Client: How does a small helical binder grip exposed strands and loops that mix oily side chains, acids and bare backbone? My target is a YaeQ family protein from Rhodocyclales: MALKATIFKVNLTVSDLDRGHFADYALTVARHPSENDQRMMVRILAFALFAGPDLAFGKGLSSDDECALQAIDAGGVLRQWVEVGQPDLTRIRKGAQRADAAIVLAYGGRAVDVWWEQMAPEVARFDNLTVLRLGAAEGEALAALAARNMQLNCTIQEGTVWLACGENSVEITLETLLSPAE

My starting 70-residue minibinder is: DKALRMGKMIVKLAVFRFVYNRGGPERVIQKLNKLINAFFKELKREGEPFTLEKYKELEKKVLEIIRENQ

Modelled complex:
Amino acid sequence: MALKATIFKVNLTVSDLDRGHFADYALTVARHPSENDQRMMVRILAFALFAGPDLAFGKGLSSDDECALQAIDAGGVLRQWVEVGQPDLTRIRKGAQRADAAIVLAYGGRAVDVWWEQMAPEVARFDNLTVLRLGAAEGEALAALAARNMQLNCTIQEGTVWLACGENSVEITLETLLSPAE
Amino acid sequence: DKALRMGKMIVKLAVFRFVYNRGGPERVIQKLNKLINAFFKELKREGEPFTLEKYKELEKKVLEIIRENQ
Repeated sequence: MALKATIFKVNLTVSDLDRGHFADYALTVARHPSENDQRMMVRILAFALFAGPDLAFGKGLSSDDECALQAIDAGGVLRQWVEVGQPDLTRIRKGAQRADAAIVLAYGGRAVDVWWEQMAPEVARFDNLTVLRLGAAEGEALAALAARNMQLNCTIQEGTVWLACGENSVEITLETLLSPAE
Repeated sequence: DKALRMGKMIVKLAVFRFVYNRGGPERVIQKLNKLINAFFKELKREGEPFTLEKYKELEKKVLEIIRENQ
């Protein structure tokens, strides 16, 4: 029996006060059969953080679009490659070598510590890689916002993200584990 | 410091929403972001609070940019 993705409708307002980006997005997000609400919501958070004209969720149709998100411009240039969770070195290397900028938004509580300890020496050489960490409590609170129809308001200033859905809200402060070279 | 950061956030939210809702392009929001950042940086450097008088001064500059880019 083939498992089907569950479809979520998300109206996302992004007010990124650091980048000066303000936009409304009407998203149709597929939560894949092997994916829980936390991973789906982390993908949506990543969308808000890096939102721009060419950013899209990965479709998983080939190795070239297996990332969580990617941005391909009108000229076909891969501008961004975004992973969420604890990707292996092969995936991080692929993103860093193919895209102008590669991003990992890591989550998963204490498992992130073990993953990063192993990964940090292997990826330090990539000068276009950003690695961010979402705390365990913040990830759980983010997951709790999940609903089939969501009205999300996301405000970003000075590294703090406030994400609101109705009467519920989550304040997130991402830890930077690795920044791109200047 | 906390008060200036909150004031800056409130101003940016109001101004960006206003421009966006009226169909303004992102380049206008980028110009306003630079203006507002510079204005609050100067207030912090001089140790000045974000008073009503400073709000009116900033509002005038914001409206000039919006008008020039319609």

Consultant: It has to cover nonpolar patches while giving polar groups partners. Here, binder helices 1 and 2 lie against target L17, G20 to A23, Q157 and E158. All structures and outcomes are computed, and no measurement confirms them.

Client: Is the design with Y to L at binder position 20 a stronger or weaker binder?

Consultant: Weaker, by prediction. Binder Y20, on helix 1, rests against target F22 and A23. With leucine the binder cannot be placed reliably; a smaller side chain probably covers that surface less well.

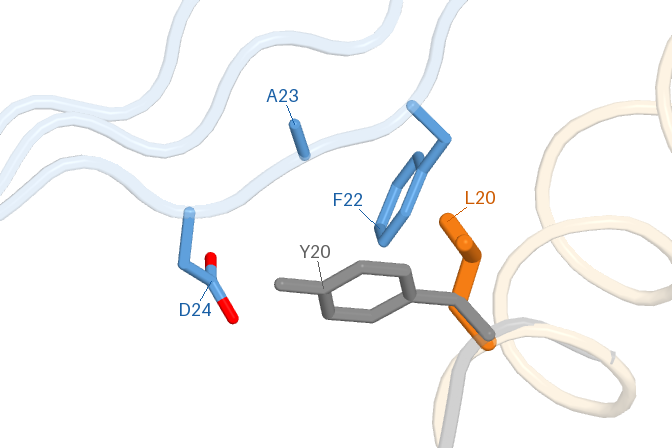
Y to L at position 20, overlaid on the earlier pose beside target F22, A23 and D24, with the old side chain gray, the new orange and target residues blue. Here and below, any dashes link polar atoms that lie close in one sampled model; the text follows the consensus of the predictions, so the two can differ.

Client: Is binding gained or reduced with L to N at position 13?

Consultant: Reduced, in the model. Binder L13 on helix 1 touches target L17, and the variant has no dependable placement. A polar amide likely makes a poor neighbor for leucine.

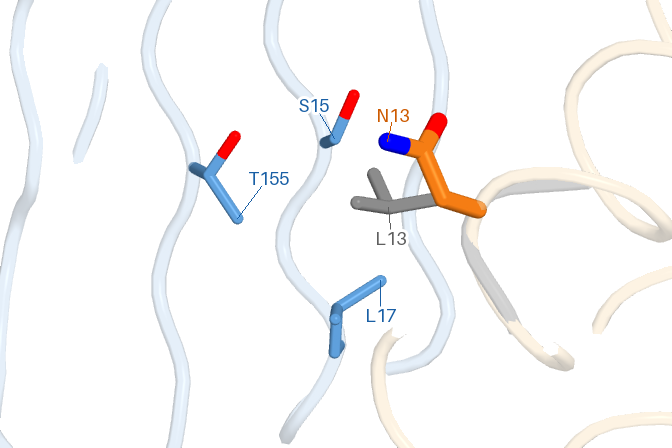
L to N at position 13, overlaid on the earlier pose near target S15, L17 and T155.

Client: Would N to D at position 21 and R to Q at position 22 be worth keeping?

Consultant: Yes, predicted binding improves greatly, and this becomes the working design. Neither helix 1 position holds a steady target contact before or after. Elsewhere, binder R17 gains a salt bridge to target D24 and binder N33 a hydrogen bond to target L17's backbone, while binder R5 loses its backbone hydrogen bond with target Q157. The benefit seems indirect, and neither change can be credited alone.

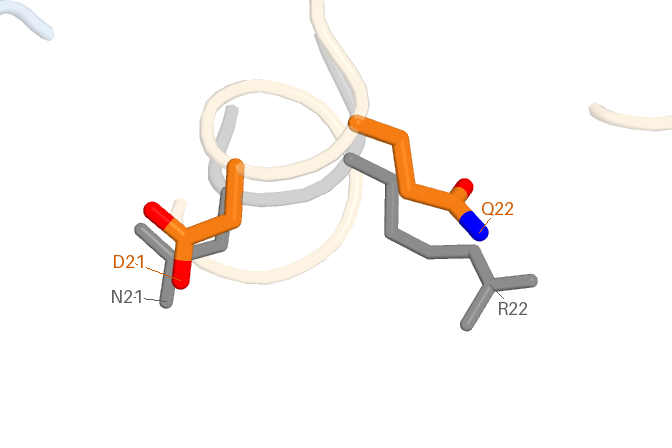
N to D at position 21 and R to Q at position 22, with no target residue close enough to draw.

Client: Suppose we add L to E at position 52. Would it become a poorer binder?

Consultant: Yes, much poorer by prediction, with no settled binding position. Binder L52, on helix 3, has no steady target contact, so the interface offers no explanation. A charge there might disturb the binder's own packing.

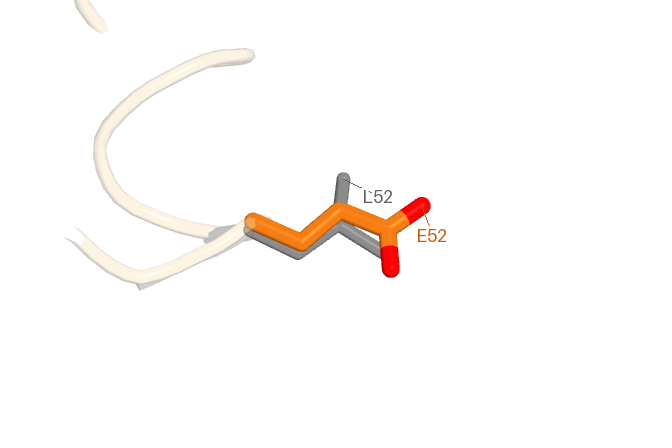
L to E at position 52, overlaid on the earlier pose, with no target residue nearby.

Client: With R to L at position 17 and I to Q at position 29, would you call the result stronger or weaker?

Consultant: Much weaker, as computed, and its placement is uncertain. Binder R17 lies against target F22 and pairs with target D24, a charge pairing leucine cannot make. Binder I29 on helix 2 covers target G20, where glutamine is more polar. Either loss could matter.

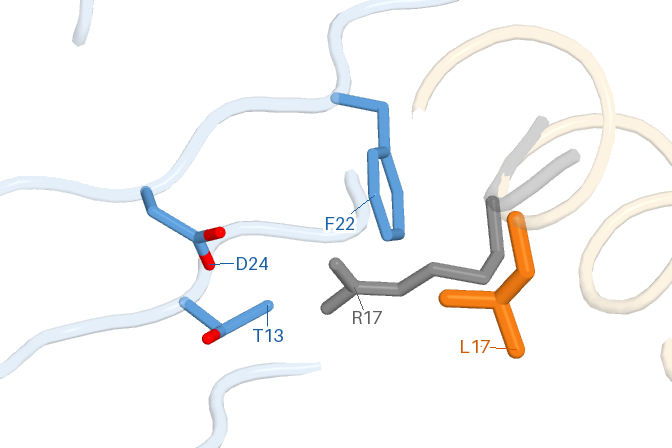
R to L at position 17, overlaid on the earlier pose near target T13, F22 and D24.

Client: Does E to R at position 26 impair binding?

Consultant: Yes, predicted binding is severely impaired. Binder E26 on helix 2 hydrogen-bonds to target H21; with arginine, no trustworthy complex emerges. Arginine is longer, oppositely charged and cannot accept a hydrogen bond from histidine, which may explain it.

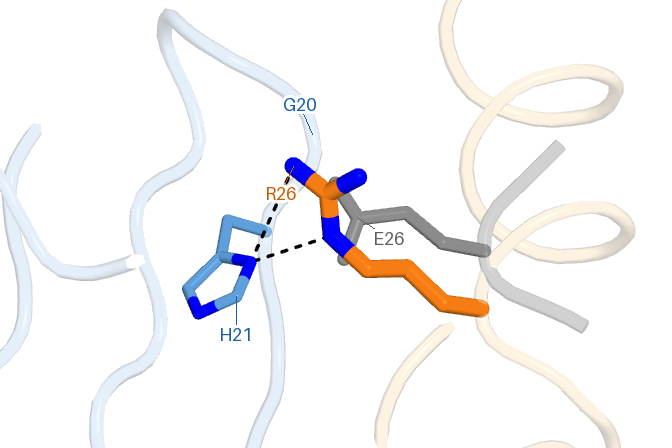
E to R at position 26, with target G20 and H21.

Client: Is a design with R to L at position 17 and N to L at position 33 stronger or weaker than the working design?

Consultant: Far weaker, the model says, and it finds no reliable fit. Binder N33 on helix 2 touches target G20 and hydrogen-bonds to target L17's backbone. Leucine side chains can supply neither that bond nor the salt bridge to target D24, though the two effects cannot be separated.

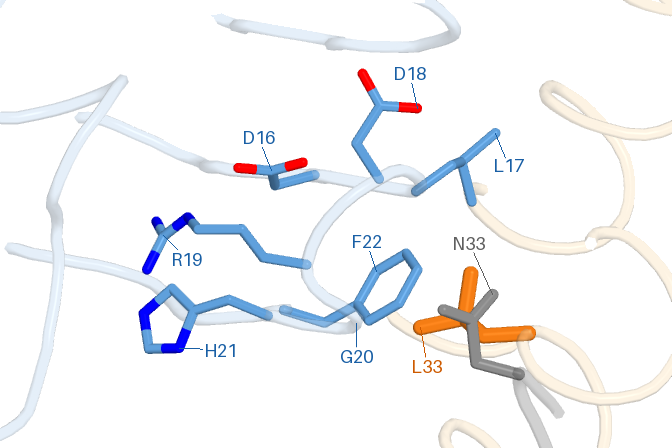
N to L at position 33, with target D16, L17, D18, R19, G20, H21 and F22.

Client: Is binding gained or reduced with Y to K at position 20 and Q to N at position 30?

Consultant: Sharply reduced in the prediction, leaving the arrangement unresolved. Binder Y20 now covers target F22, A23 and D24 and hydrogen-bonds to that aspartate's backbone, while binder Q30 only grazes target R19 and G20. Losing the ring is the likelier cause, given the earlier leucine result.

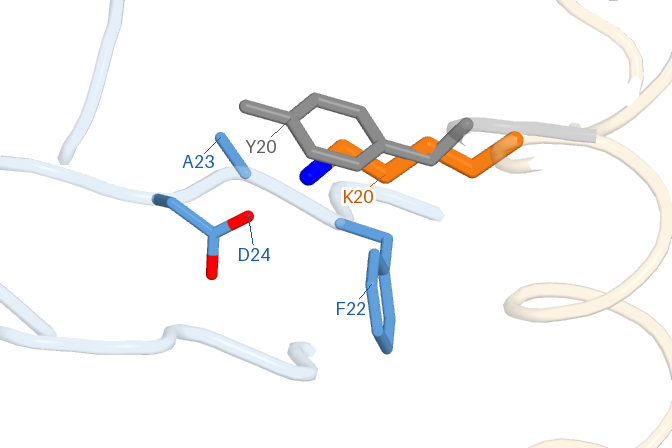
Y to K at position 20, with target F22, A23 and D24.

Client: Would V to L at position 19 be worth adopting?

Consultant: No, predicted binding declines steeply and the docking becomes unclear. Binder V19 on helix 1 has no lasting target contact, so contacts don't explain this. Perhaps the larger leucine crowds the binder's own helices.

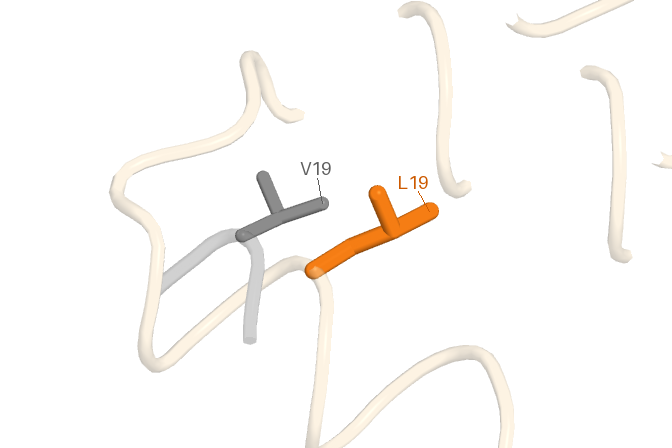
V to L at position 19, with no target residue in range.

Client: Suppose K to E at position 31 and N to D at position 37 were present. Would it bind more poorly?

Consultant: No, it is predicted to bind better, and both changes join the working design. These helix 2 positions make no steady target contact in either form. The pair adds negative charge, but the contacts leave the gain unexplained.

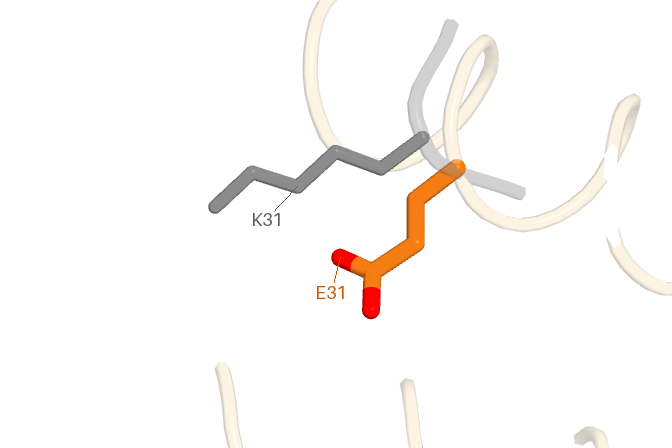
K to E at position 31, with no target residue close by.

Client: With R to K at position 5 and R to Q at position 17, would you call it stronger or weaker?

Consultant: Much weaker, by prediction. Binder K5 still touches target E158 and gains a backbone hydrogen bond with target Q157, but lacks arginine's salt bridge to E158. Binder Q17 keeps target F22 but loses the bridge to target D24. Binder N33 also loses its bond to the target backbone, while binder Q30 gains others. The new contacts apparently cannot replace the charge pairs.

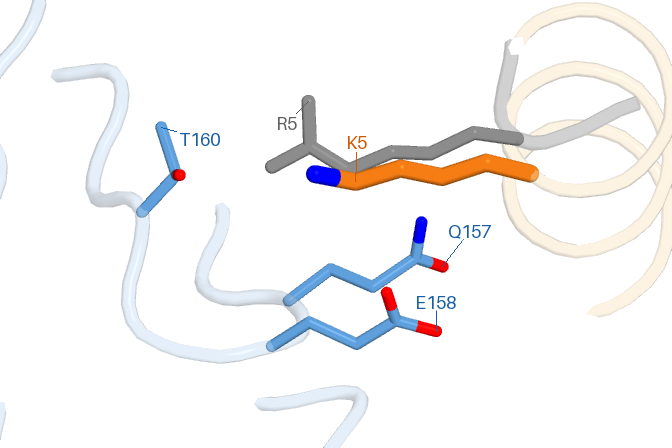
R to K at position 5, with target Q157, E158 and T160.

Client: Do R to Q at position 17 and L to E at position 52 impair binding?

Consultant: Yes, heavily, as modelled. Glutamine again touches target F22 without pairing with target D24. Binder M9 picks up target W162, and binder Q30 leaves target G20. Position 52 stays off the interface, but that change was damaging alone, so the lost bridge may not be the cause.

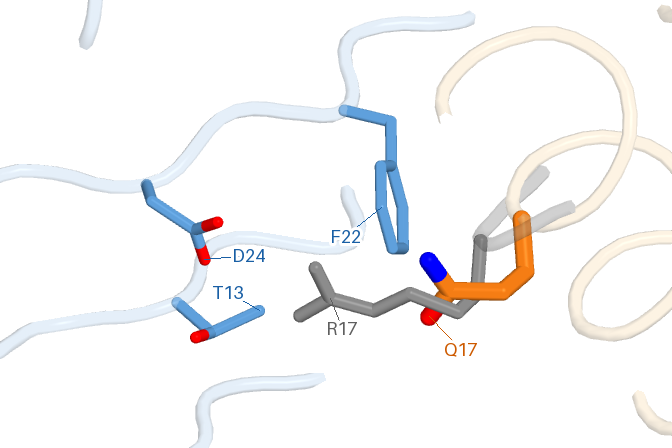
R to Q at position 17, with target T13, F22 and D24.

Client: Is the design with M to F at position 9 and F to Y at position 16 stronger or weaker?

Consultant: It is predicted to be far weaker, with no convincing placement. On helix 1, binder M9 nestles against target L17 and Q157, and binder F16 against target L17 and F22. A rigid ring at 9 or an added hydroxyl at 16 may not fit this nonpolar patch.

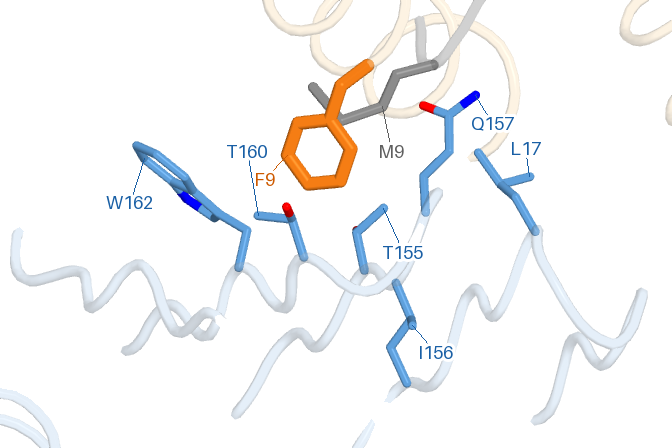
M to F at position 9, with target L17, T155, I156, Q157, T160 and W162.

Client: Is binding gained or reduced with D to N at position 37 and L to E at position 52?

Consultant: Greatly reduced, by computation. Neither position contacts the target steadily, yet binder R17 loses its bridge to target D24, and binder N33 shifts its hydrogen bond from the backbone of target L17 to that of D18. Glutamate at 52 may suffice to explain the decline, so this says little about position 37.

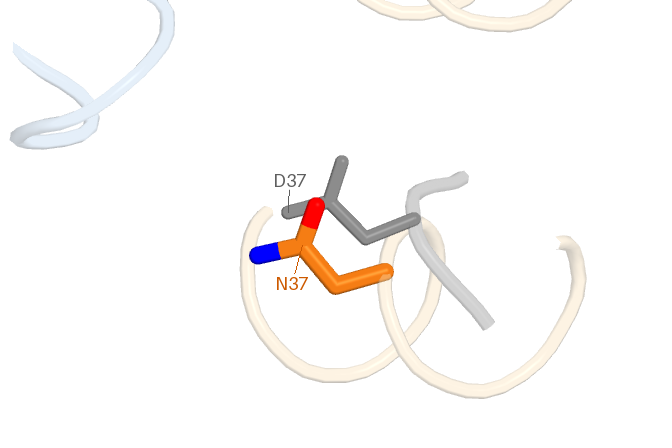
D to N at position 37, with no target residue near enough to show.

Client: Would M to L at position 9 and F to V at position 16 be worth keeping?

Consultant: No, expected binding falls markedly, and the model cannot settle on a complex. Both replacements are nonpolar but shorter, and may fail to span from target L17 to Q157 and F22. Together with the bulkier pair, this suggests shape matters at one or both positions.

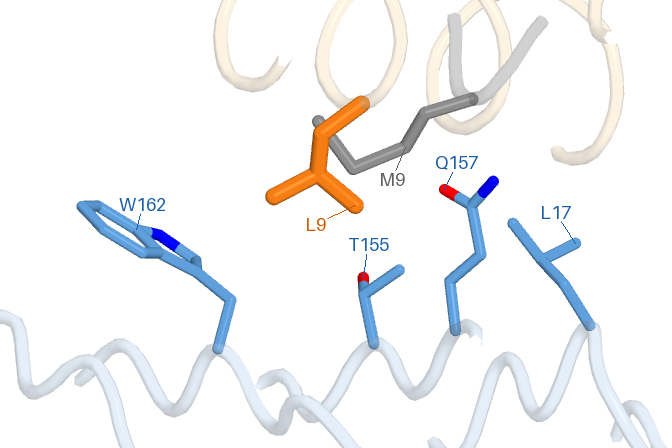
M to L at position 9, with target L17, T155, Q157 and W162.

Client: Suppose we make R to Q at position 17 and G to F at position 24. Would it be a poorer binder?

Consultant: Yes, far poorer in the prediction. The bridge to target D24 disappears, as do binder Y20's packing on that residue and binder N33's bond to the target backbone. Binder position 24 makes no steady contact either way, but it lies in a loop that may need glycine's flexibility.

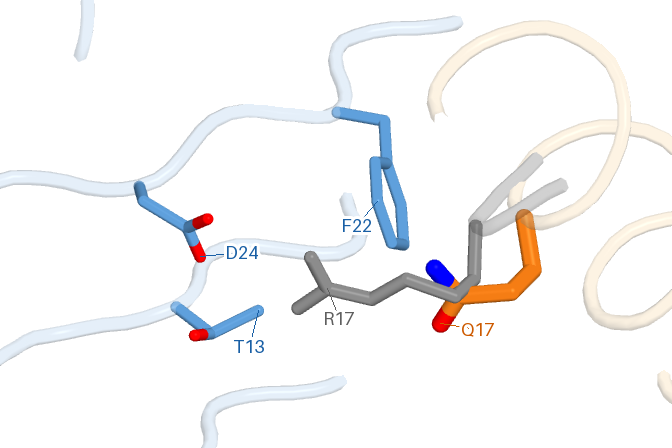
R to Q at position 17, shown beside target T13, F22 and D24.

Client: With E to K at position 46, would you call the result stronger or weaker?

Consultant: Stronger, by prediction, so it is kept. Neither residue at this helix 2 position steadily touches the target, and the contacts give no reason. Since added negative charge helped earlier, no simple net-charge rule fits.

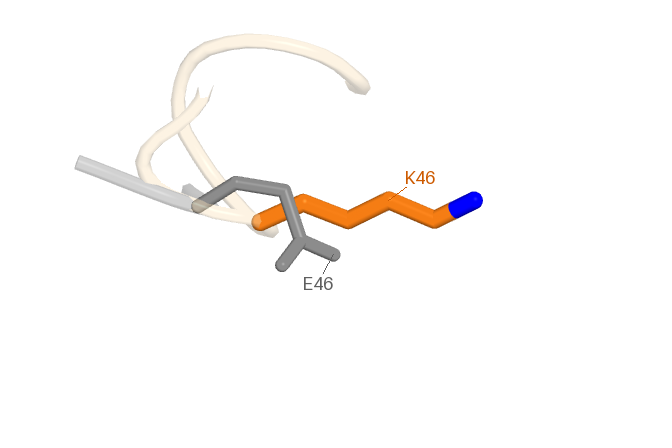
E to K at position 46, with no target residue within drawing range.

Client: Which design comes out best, and what does this target want?

Consultant: That last one, carrying binder D21, Q22, E31, D37 and K46, is predicted to bind far better than the start, with a confidently modelled interface: DKALRMGKMIVKLAVFRFVYDQGGPERVIQELNKLIDAFFKELKRKGEPFTLEKYKELEKKVLEIIRENQ

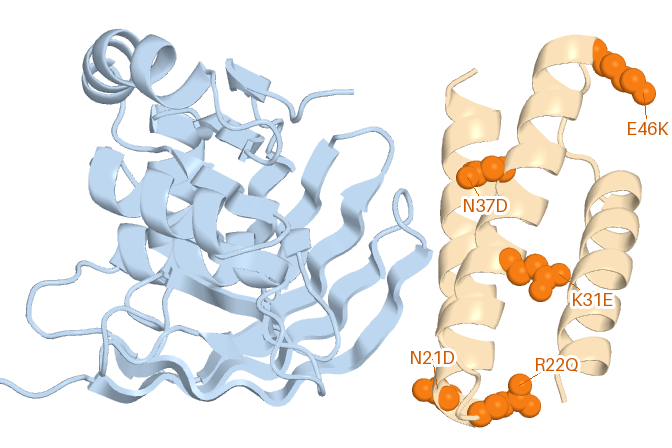
The final complex, with the target pale blue, the binder pale orange and side chains differing from the start as orange spheres.

Consultant: The predictions favor well-fitted nonpolar side chains around target L17 and F22: binder M9 and F16, with leucine over asparagine at 13. They favor tyrosine at binder 20, covering target F22 to D24, and glutamate at binder 26 for target H21. Binder R5 and K8 pair with target E158, binder R17 with target D24, and binder K12 and N33 bond to target L17's backbone. Every design lacking binder R17 fares much worse, though each has another change too.

They disfavor giving up those polar partnerships, reshaping binder 9 and 16 together, or putting leucine at 19 or glutamate at 52. The predicted gains all come from polar positions without steady target contacts, so those merit exploring while the contact residues stay intact.